The target is a DUF982 domain-containing protein from an unclassified Mesorhizobium.

Target sequence: MQRHLPPNAFYPEDLDVLKRVFDVLCRERGCQPGSPDAEATALLLVNLFESGRRTEEELLEAIQTTQAYRKAS

Starting nanobody, numbered sequentially along the chain: QVQLVETGGGLVQPGGSLRLSCTASGFTFSDYSMNWVRQAPGKGLEWLSGISGRHGIMSYADSVKGRFTISRDNAKNTLYLQMNSLQPDDTAVYFCARGPGDKNPFFFGPPDYWGQGTQVTVSS

Backbone model:
């Protein structure tokens, strides 16, 4: 159970997942370091992970669903 | 010149607490993830914890989770490690180590620059 970690703290293996997903998403968006897009992406991933999405697949699916709604508008 | 200077080590009894500090200079501190790593006598390096430059993203090795807390104060160019419930096997030299620039806030290593280390000894 990961309920013993403070907010924004992650096990190393979970960081590896978040790192890979962040790299994929920032490549797609052309993120610059410190840009609003990079900041928004990092925040979104933390929120999704803390809400229960733990695998690379789960994180990517959740974000693609969010992006699909935005693009459909 | 990148410099990392650790302070706060010393002798403490089992169950005790220490707070380590690492003062950084020669680079924009907030642009870099930072790590604590230790080396016990006759052992290899053991990564303990890392923290992102600006995002407050942290990670801990299983051996120290719940007992150690990493933090940073970017205004003071200082990294901290609060160590609680210390046991004899926490005896080691503790190093502050600079991670990569903060392009990916989830990526803390490998370190490229190290301090001199500070000795922590836990003994009755």
């Amino acid at each position: 159970m990961q309920r013993h970690l403070p907010p924004n703290a992650f096990y190393p293996e979970d960081l590896d997942v978040l790192k890979r997903v962040f790299d994929v998403l920032c490549r797609e968006r052309g993120c610059q370091p410190g840009s609003p897009d990079a900041e928004a992406t990092a925040l979104l991933l933390v929120n999704l992970f803390e809400s229960g999405r733990r695998t690379e697949e789960e994180l990517l699916e959740a974000i693609q669903t969010t992006q699909a709604y935005r693009k459909a508008s | 010149q990148v410099q990392l200077v650790e302070t706060g080590g010393g002798l403490v009894q089992p169950g005790g607490s220490l707070r380590l500090s690492c003062t950084a200079s020669g680079f924009t501190f907030s642009d870099y993830s930072m790590n604590w790593v230790r080396q016990a006598p006759g052992k290899g390096l053991e990564w303990l914890s890392g923290i992102s430059g600006r995002h407050g993203i942290m990670s801990y090795a299983d051996s120290v989770k719940g007992r150690f807390t990493i933090s940073r104060d970017n205004a003071k160019n200082t990294l901290y490690l609060q160590m609680n419930s210390l046991q004899p096997d926490d005896t080691a030299v503790y190093f502050c180590a600079r991670g990569p620039g903060d392009k990916n806030p989830f990526f803390f290593g490998p370190p490229d620059y190290w301090g001199q280390g500070t000795q922590v000894t836990v003994s009755s």

All structures and binding outcomes here are computed predictions, not measurements.

## Ile57→Gln

The binder's Ile57, in CDR2, rests against target Phe10. Suppose Ile57→Gln is introduced: what happens to binding?

Prediction: It probably weakens sharply. The mutant has no reliable modeled placement, perhaps because a polar amide is a poor partner for the hydrophobic ring.

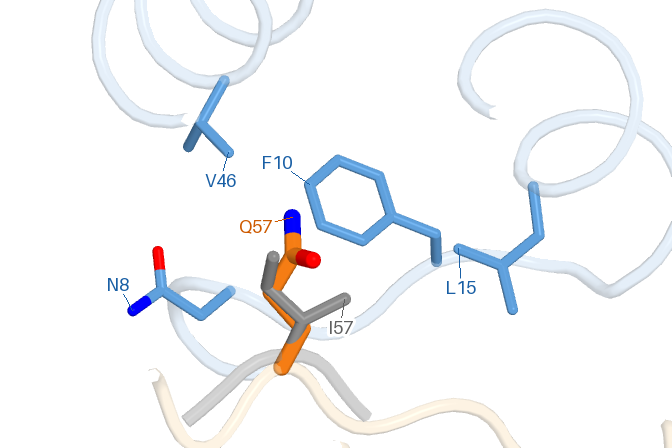
Ile57→Gln laid onto the parent's pose, with the old side chain gray, the new one orange, and target Asn8, Phe10, Leu15 and Val46 blue. Each close-up shows one of several predicted models, with close polar atoms joined by dashes; the text follows the consensus of the predictions, so the two can differ.

## Ile57→Tyr and Asn104→Pro

In CDR3, binder Asn104 hydrogen-bonds to target Asp23 and the Lys19 backbone, and touches Lys19 and Phe22. Does Asn104→Pro, together with Ile57→Tyr beside target Phe10, damage the interface?

Prediction: Yes, binding likely suffers badly. No convincing complex emerges. Proline cannot donate hydrogen bonds and tyrosine may be too bulky, so either could be responsible.

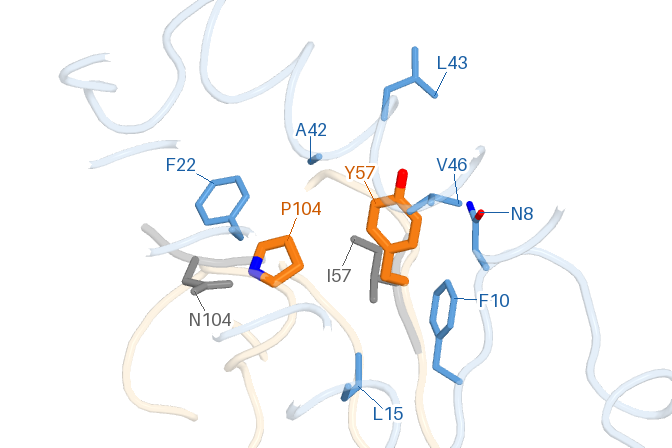
Ile57→Tyr and Asn104→Pro laid onto the parent's pose, near target Phe10, Leu15, Phe22 and Val46.

## His55→Leu

Binder His55, in CDR2, lies against target Glu39 and hydrogen-bonds to it. How does His55→Leu change affinity?

Prediction: It probably raises it. Leucine gives up that bond but still touches Glu39, reaches target Leu43 and makes a backbone hydrogen bond to target Asn8. Binder Ile57 also meets target Val46. The added hydrophobic contact plausibly outweighs the loss, and this mutant becomes the parent sequence.

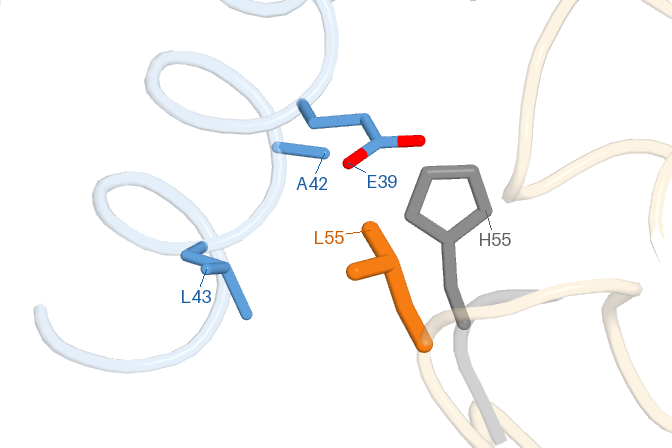
His55→Leu beside target Glu39, Ala42 and Leu43.

## Leu55→Met and Ile57→Val

Binder Leu55 now touches target Glu39 and Leu43, while Ile57 touches target Phe10 and Val46. Suppose Leu55→Met and Ile57→Val come together: what happens to binding?

Prediction: It probably weakens. Methionine trades Glu39 for target Ala42, and the shorter valine loses Val46. Both remain hydrophobic, which suggests that shape matters at one or both positions.

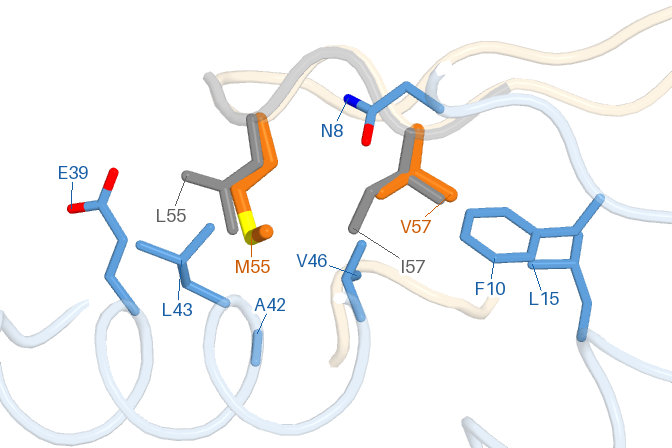
Leu55→Met and Ile57→Val with target Phe10, Glu39, Ala42, Leu43 and Val46.

## Leu55→Asp

Can you tell whether Leu55→Asp, replacing the binder's contact with target Glu39 and Leu43, harms the interface?

Prediction: Yes, binding likely suffers severely. The binder cannot be placed with confidence. Aspartate presumably repels Glu39 while offering Leu43 little hydrophobic surface.

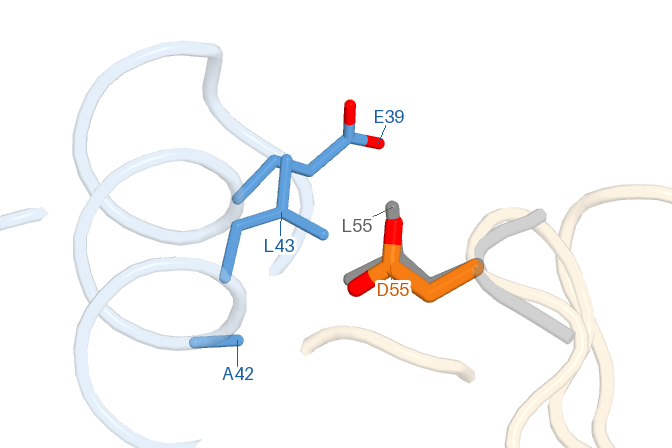
Leu55→Asp laid onto the parent's pose, near target Glu39, Ala42 and Leu43.

## Ile57→Val and Met58→Gln

Binder Met58, in CDR2, pairs its backbone with target Asn8 and Phe10 and leans on Asn8 and Ala9. Its neighbor Ile57 touches target Phe10 and Val46. How do Ile57→Val and Met58→Gln change affinity?

Prediction: They probably lower it greatly. The backbone pairing survives, but valine loses Val46 and glutamine no longer nestles against Asn8. Backbone bonds alone seem insufficient, though neither mutation can be singled out.

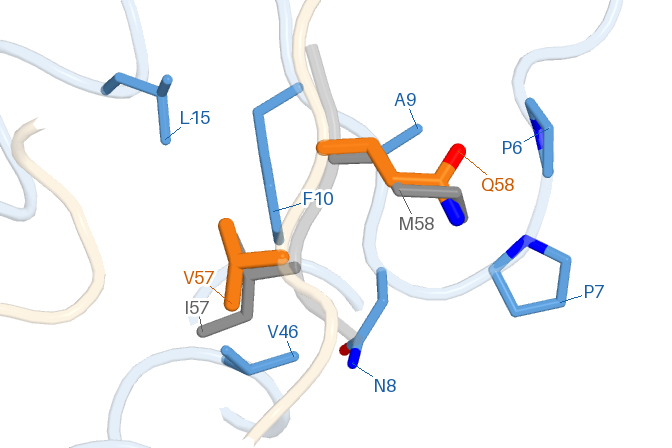
Ile57→Val and Met58→Gln with target Asn8, Ala9, Phe10 and Val46.

## Gly56→Met and Phe107→Asp

Binder Gly56, in CDR2, makes a backbone hydrogen bond to target Asn8, and Phe107, in CDR3, lies against target Lys19. Suppose Gly56→Met and Phe107→Asp are introduced: what happens to binding?

Prediction: It likely improves. Methionine only grazes Asn8 and binder Ile57 loses target Val46, while aspartate stays against Lys19. Attraction between these opposite charges is a plausible reason, although the two mutations are not separated here. Both join Leu55 in the parent sequence.

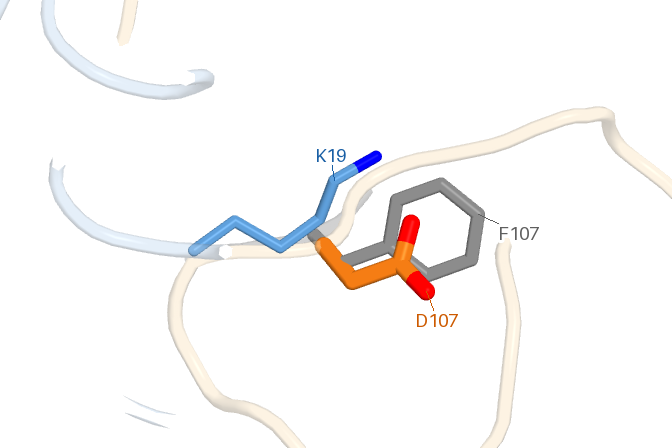
Phe107→Asp beside target Lys19.

## Ser59→Phe and Phe108→Ser

Binder Ser59, in CDR2, hydrogen-bonds to the backbone of target Phe10. Both it and Phe108, in CDR3, touch target Leu15. Do Ser59→Phe and Phe108→Ser damage the interface?

Prediction: Yes, binding likely suffers greatly. Phe59 keeps the Leu15 contact but loses the hydrogen bond, and Ser108 hardly reaches Leu15. Binder Tyr60 gains a backbone bond with Phe10 and binder Asp62 meets target Tyr11, apparently without making up the difference.

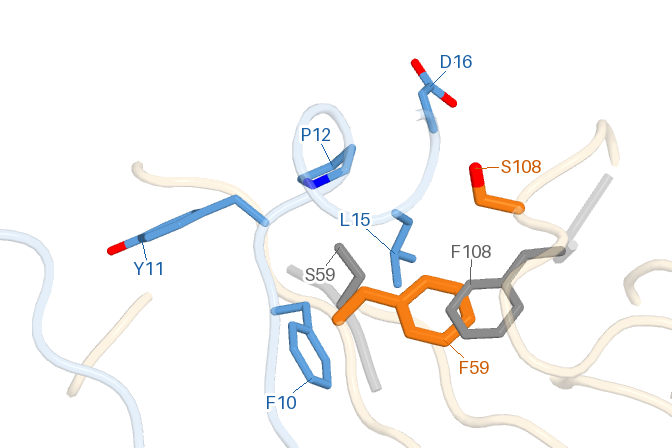
Ser59→Phe and Phe108→Ser with target Phe10, Tyr11 and Leu15.

## Asn104→Pro

Binder Asn104 still hydrogen-bonds to target Asp23 and the Lys19 backbone. How does Asn104→Pro alone change affinity?

Prediction: It probably lowers it steeply. Proline retains only the contact with target Phe22, suggesting that the asparagine's hydrogen bonds help fasten CDR3 to this helix.

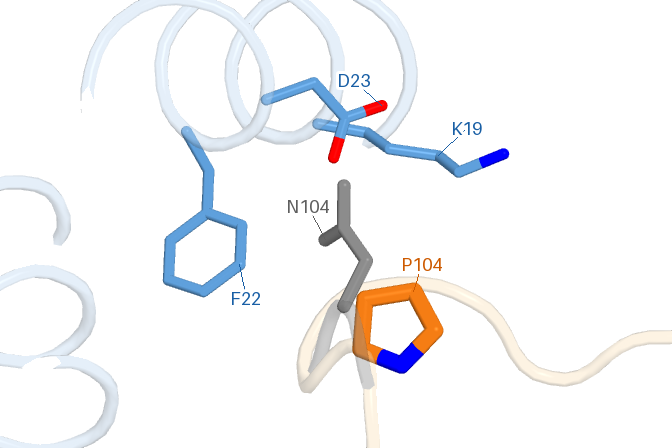
Asn104→Pro with target Lys19, Phe22 and Asp23.

## Lys103→Phe

Binder Lys103, in CDR3, rests on Pro33 in a target loop. Suppose Lys103→Phe is introduced: what happens to binding?

Prediction: Probably little change at all. Phenylalanine also rests on Pro33, so the positive charge seems dispensable. The parent sequence keeps lysine.

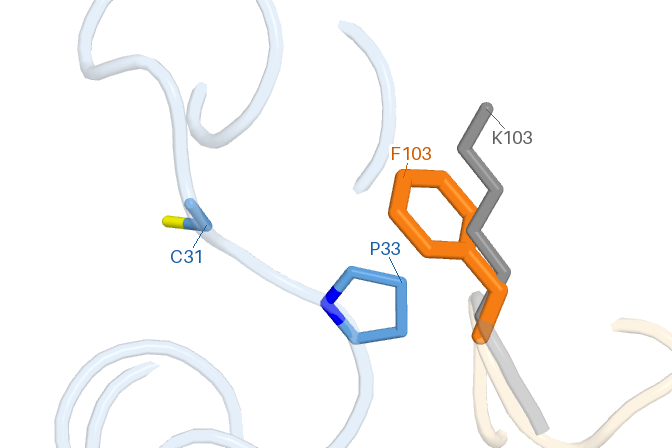
Lys103→Phe near target Cys31 and Pro33.

## Ser59→Ile

Binder Ser59 touches target Leu15 and bonds to the Phe10 backbone. Can you tell whether Ser59→Ile harms the interface?

Prediction: Yes, binding likely suffers. Isoleucine touches both residues but has no hydroxyl for the hydrogen bond, and binder Leu55 loses its bond to target Asn8. These losses seem to outweigh new contacts from binder Ile57 to target Val46 and binder Met58 to target Pro6.

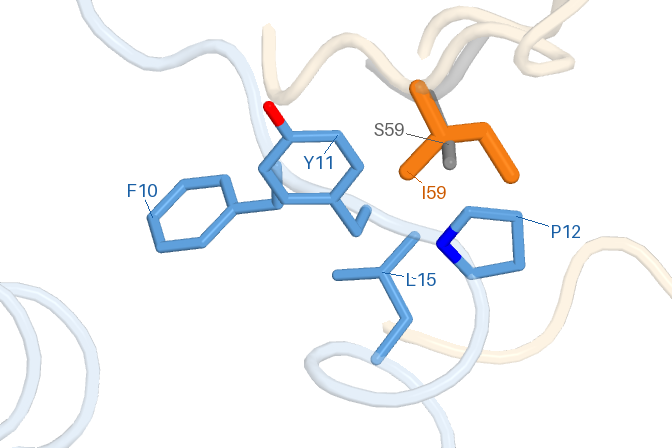
Ser59→Ile with target Phe10, Tyr11, Pro12 and Leu15.

## Asp102→Ser

Binder Asp102, in CDR3, just brushes target Gly34. How does Asp102→Ser change affinity?

Prediction: It probably leaves it about the same. Serine gains a backbone hydrogen bond with Gly34, which may be worth little more than the bonds to water it replaces. The mutation is not carried forward.

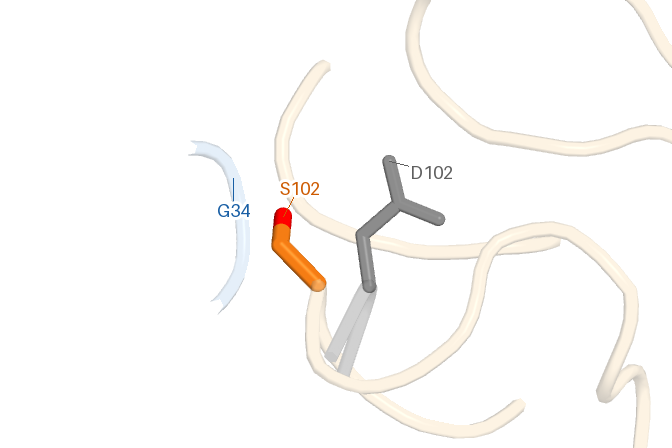
Asp102→Ser beside target Gly34.

## Leu55→Glu

Binder Leu55 sits against target Glu39 and Leu43, its backbone bonded to target Asn8. Suppose Leu55→Glu is introduced: what happens to binding?

Prediction: It probably weakens. Glutamate keeps only the Glu39 contact, although binder Ile57 regains target Val46. As with aspartate, placing one acid beside another is likely unfavorable.

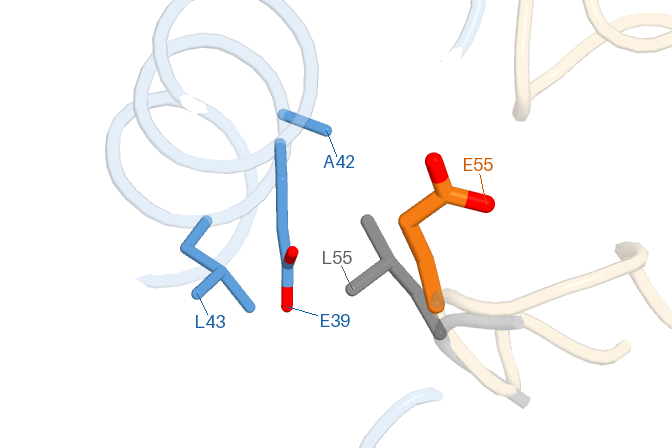
Leu55→Glu with target Glu39, Ala42 and Leu43.

## Asn104→Lys and Phe108→His

Binder Asn104 engages target Lys19, Phe22 and Asp23, while binder Phe108 covers target Leu15. Do Asn104→Lys and Phe108→His damage the interface?

Prediction: Yes, binding likely suffers heavily. Lysine finds no lasting contact, whereas histidine keeps Leu15 and hydrogen-bonds to target Asp16. The target's Phe10 backbone loses its bond with binder Ser59 and gains one with Tyr60. Losing Asn104 could explain much of the drop, given the proline mutant, but histidine may contribute.

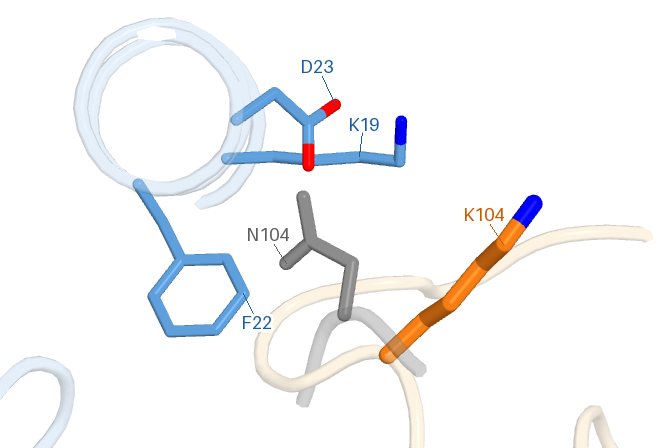
Asn104→Lys near target Lys19, Phe22 and Asp23.

## Asp102→Asn

Binder Asp102 makes only glancing contact with target Gly34. How does Asp102→Asn change affinity?

Prediction: It probably leaves it essentially unchanged. Like serine, asparagine pairs its backbone with Gly34, so neither that bond nor the charge seems decisive. The parent sequence keeps aspartate.

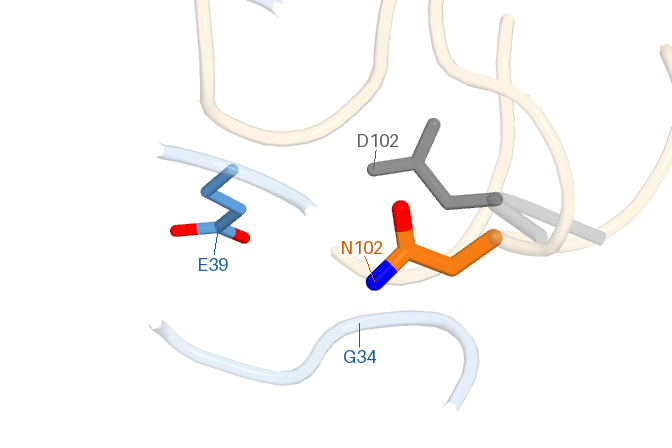
Asp102→Asn near target Gly34 and Glu39.

## Leu55→Phe

Suppose Leu55→Phe replaces the binder leucine that contacts target Asn8, Glu39 and Leu43. What happens to binding?

Prediction: It probably weakens a great deal. The ring touches Glu39 and target Ala42, but the Leu43 contact and Asn8 hydrogen bond disappear. Hydrophobicity alone appears insufficient, and a broad, rigid ring may fit poorly here.

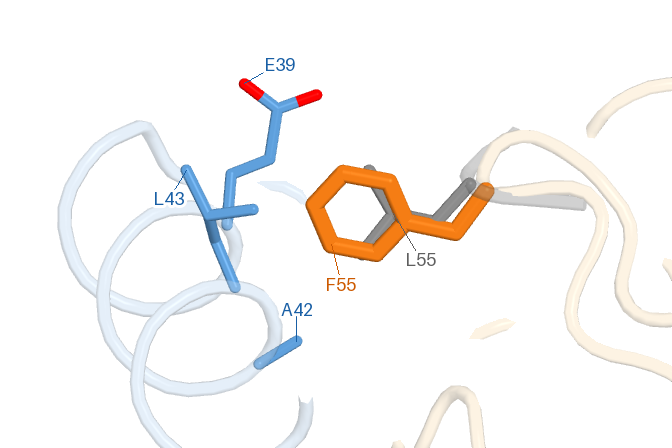
Leu55→Phe with target Glu39, Ala42 and Leu43.

## Pro105→Arg

Binder Pro105, in CDR3, lies against target Phe22. Can you tell whether Pro105→Arg harms the interface?

Prediction: Yes, binding likely suffers severely. The model gives no dependable arrangement, so the cause is uncertain. Proline may hold the loop in shape and suit the aromatic surface better than a long, charged side chain.

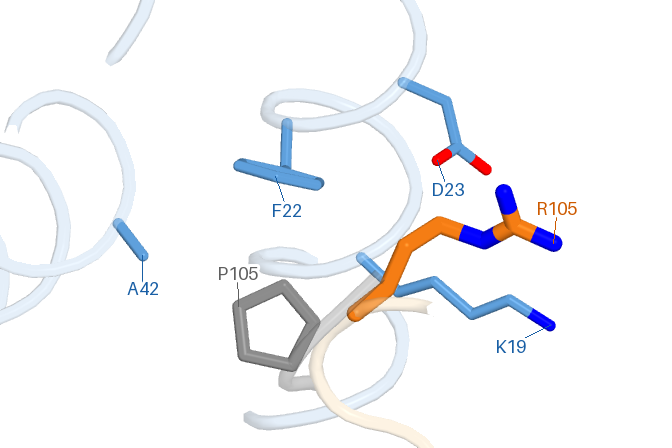
Pro105→Arg laid onto the parent's pose, near target Lys19, Phe22, Asp23 and Ala42.

## Asp107→Leu

Binder Asp107 sits against target Lys19. How does Asp107→Leu change affinity?

Prediction: It probably lowers it sharply. Leucine still touches Lys19, but the binder shifts and its Met58 no longer leans on target Asn8. This supports the inference that Lys19 prefers a negative partner to a hydrophobic one such as leucine or the original phenylalanine.

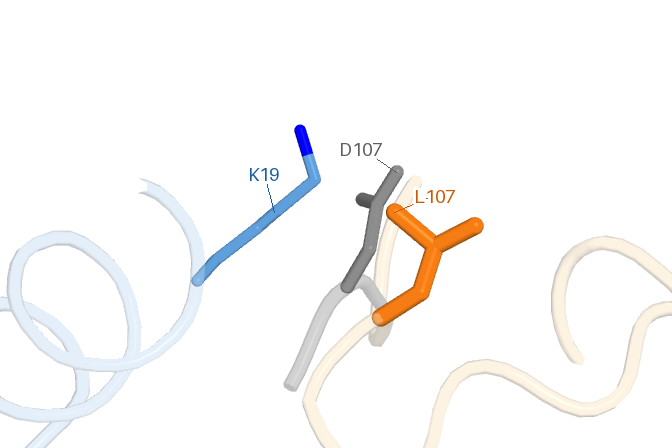
Asp107→Leu beside target Lys19.

## What this target wants

The best design carries His55→Leu, Gly56→Met and Phe107→Asp. It is predicted to bind far better than the starting nanobody, with moderate confidence in the modeled interface.

Final sequence: QVQLVETGGGLVQPGGSLRLSCTASGFTFSDYSMNWVRQAPGKGLEWLSGISGRLMIMSYADSVKGRFTISRDNAKNTLYLQMNSLQPDDTAVYFCARGPGDKNPFDFGPPDYWGQGTQVTVSS

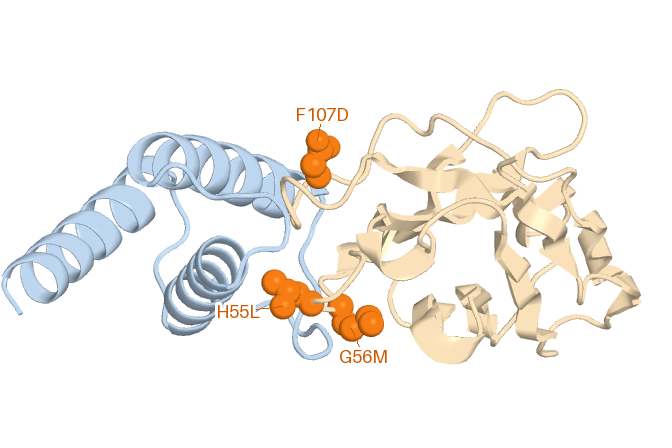
The final complex, with the target pale blue, the binder pale orange and the side chains that differ from the start as orange spheres.

In the binder's CDR2, the predictions favor leucine at 55, reaching target Leu43, over histidine, phenylalanine or an acid. They favor isoleucine at 57 against target Phe10, and a small hydrogen-bonding serine at 59 over larger hydrophobic residues. Met58 pairs its backbone with the target's loop, but its side chain, like that of Met56, is never tested alone.

In CDR3, they favor asparagine at 104 for hydrogen bonds to target Lys19 and Asp23, proline at 105 against target Phe22, and a negative charge at 107 beside Lys19. Binder Phe106 sits between target helices, among residues including Leu15, Leu18, Phe22, Leu45 and Val46. It looks like the hydrophobic anchor, though no mutant tests it. Binder Phe108 also covers Leu15 and seems worth keeping, on the evidence of paired mutations only.

Binder positions 102 and 103 tolerate the substitutions tried. Elsewhere, the predictions argue against putting an acid beside target Glu39, replacing binder Ile57 or Pro105 with a polar or charged residue, or giving up the hydrogen bonds of binder Ser59 and Asn104.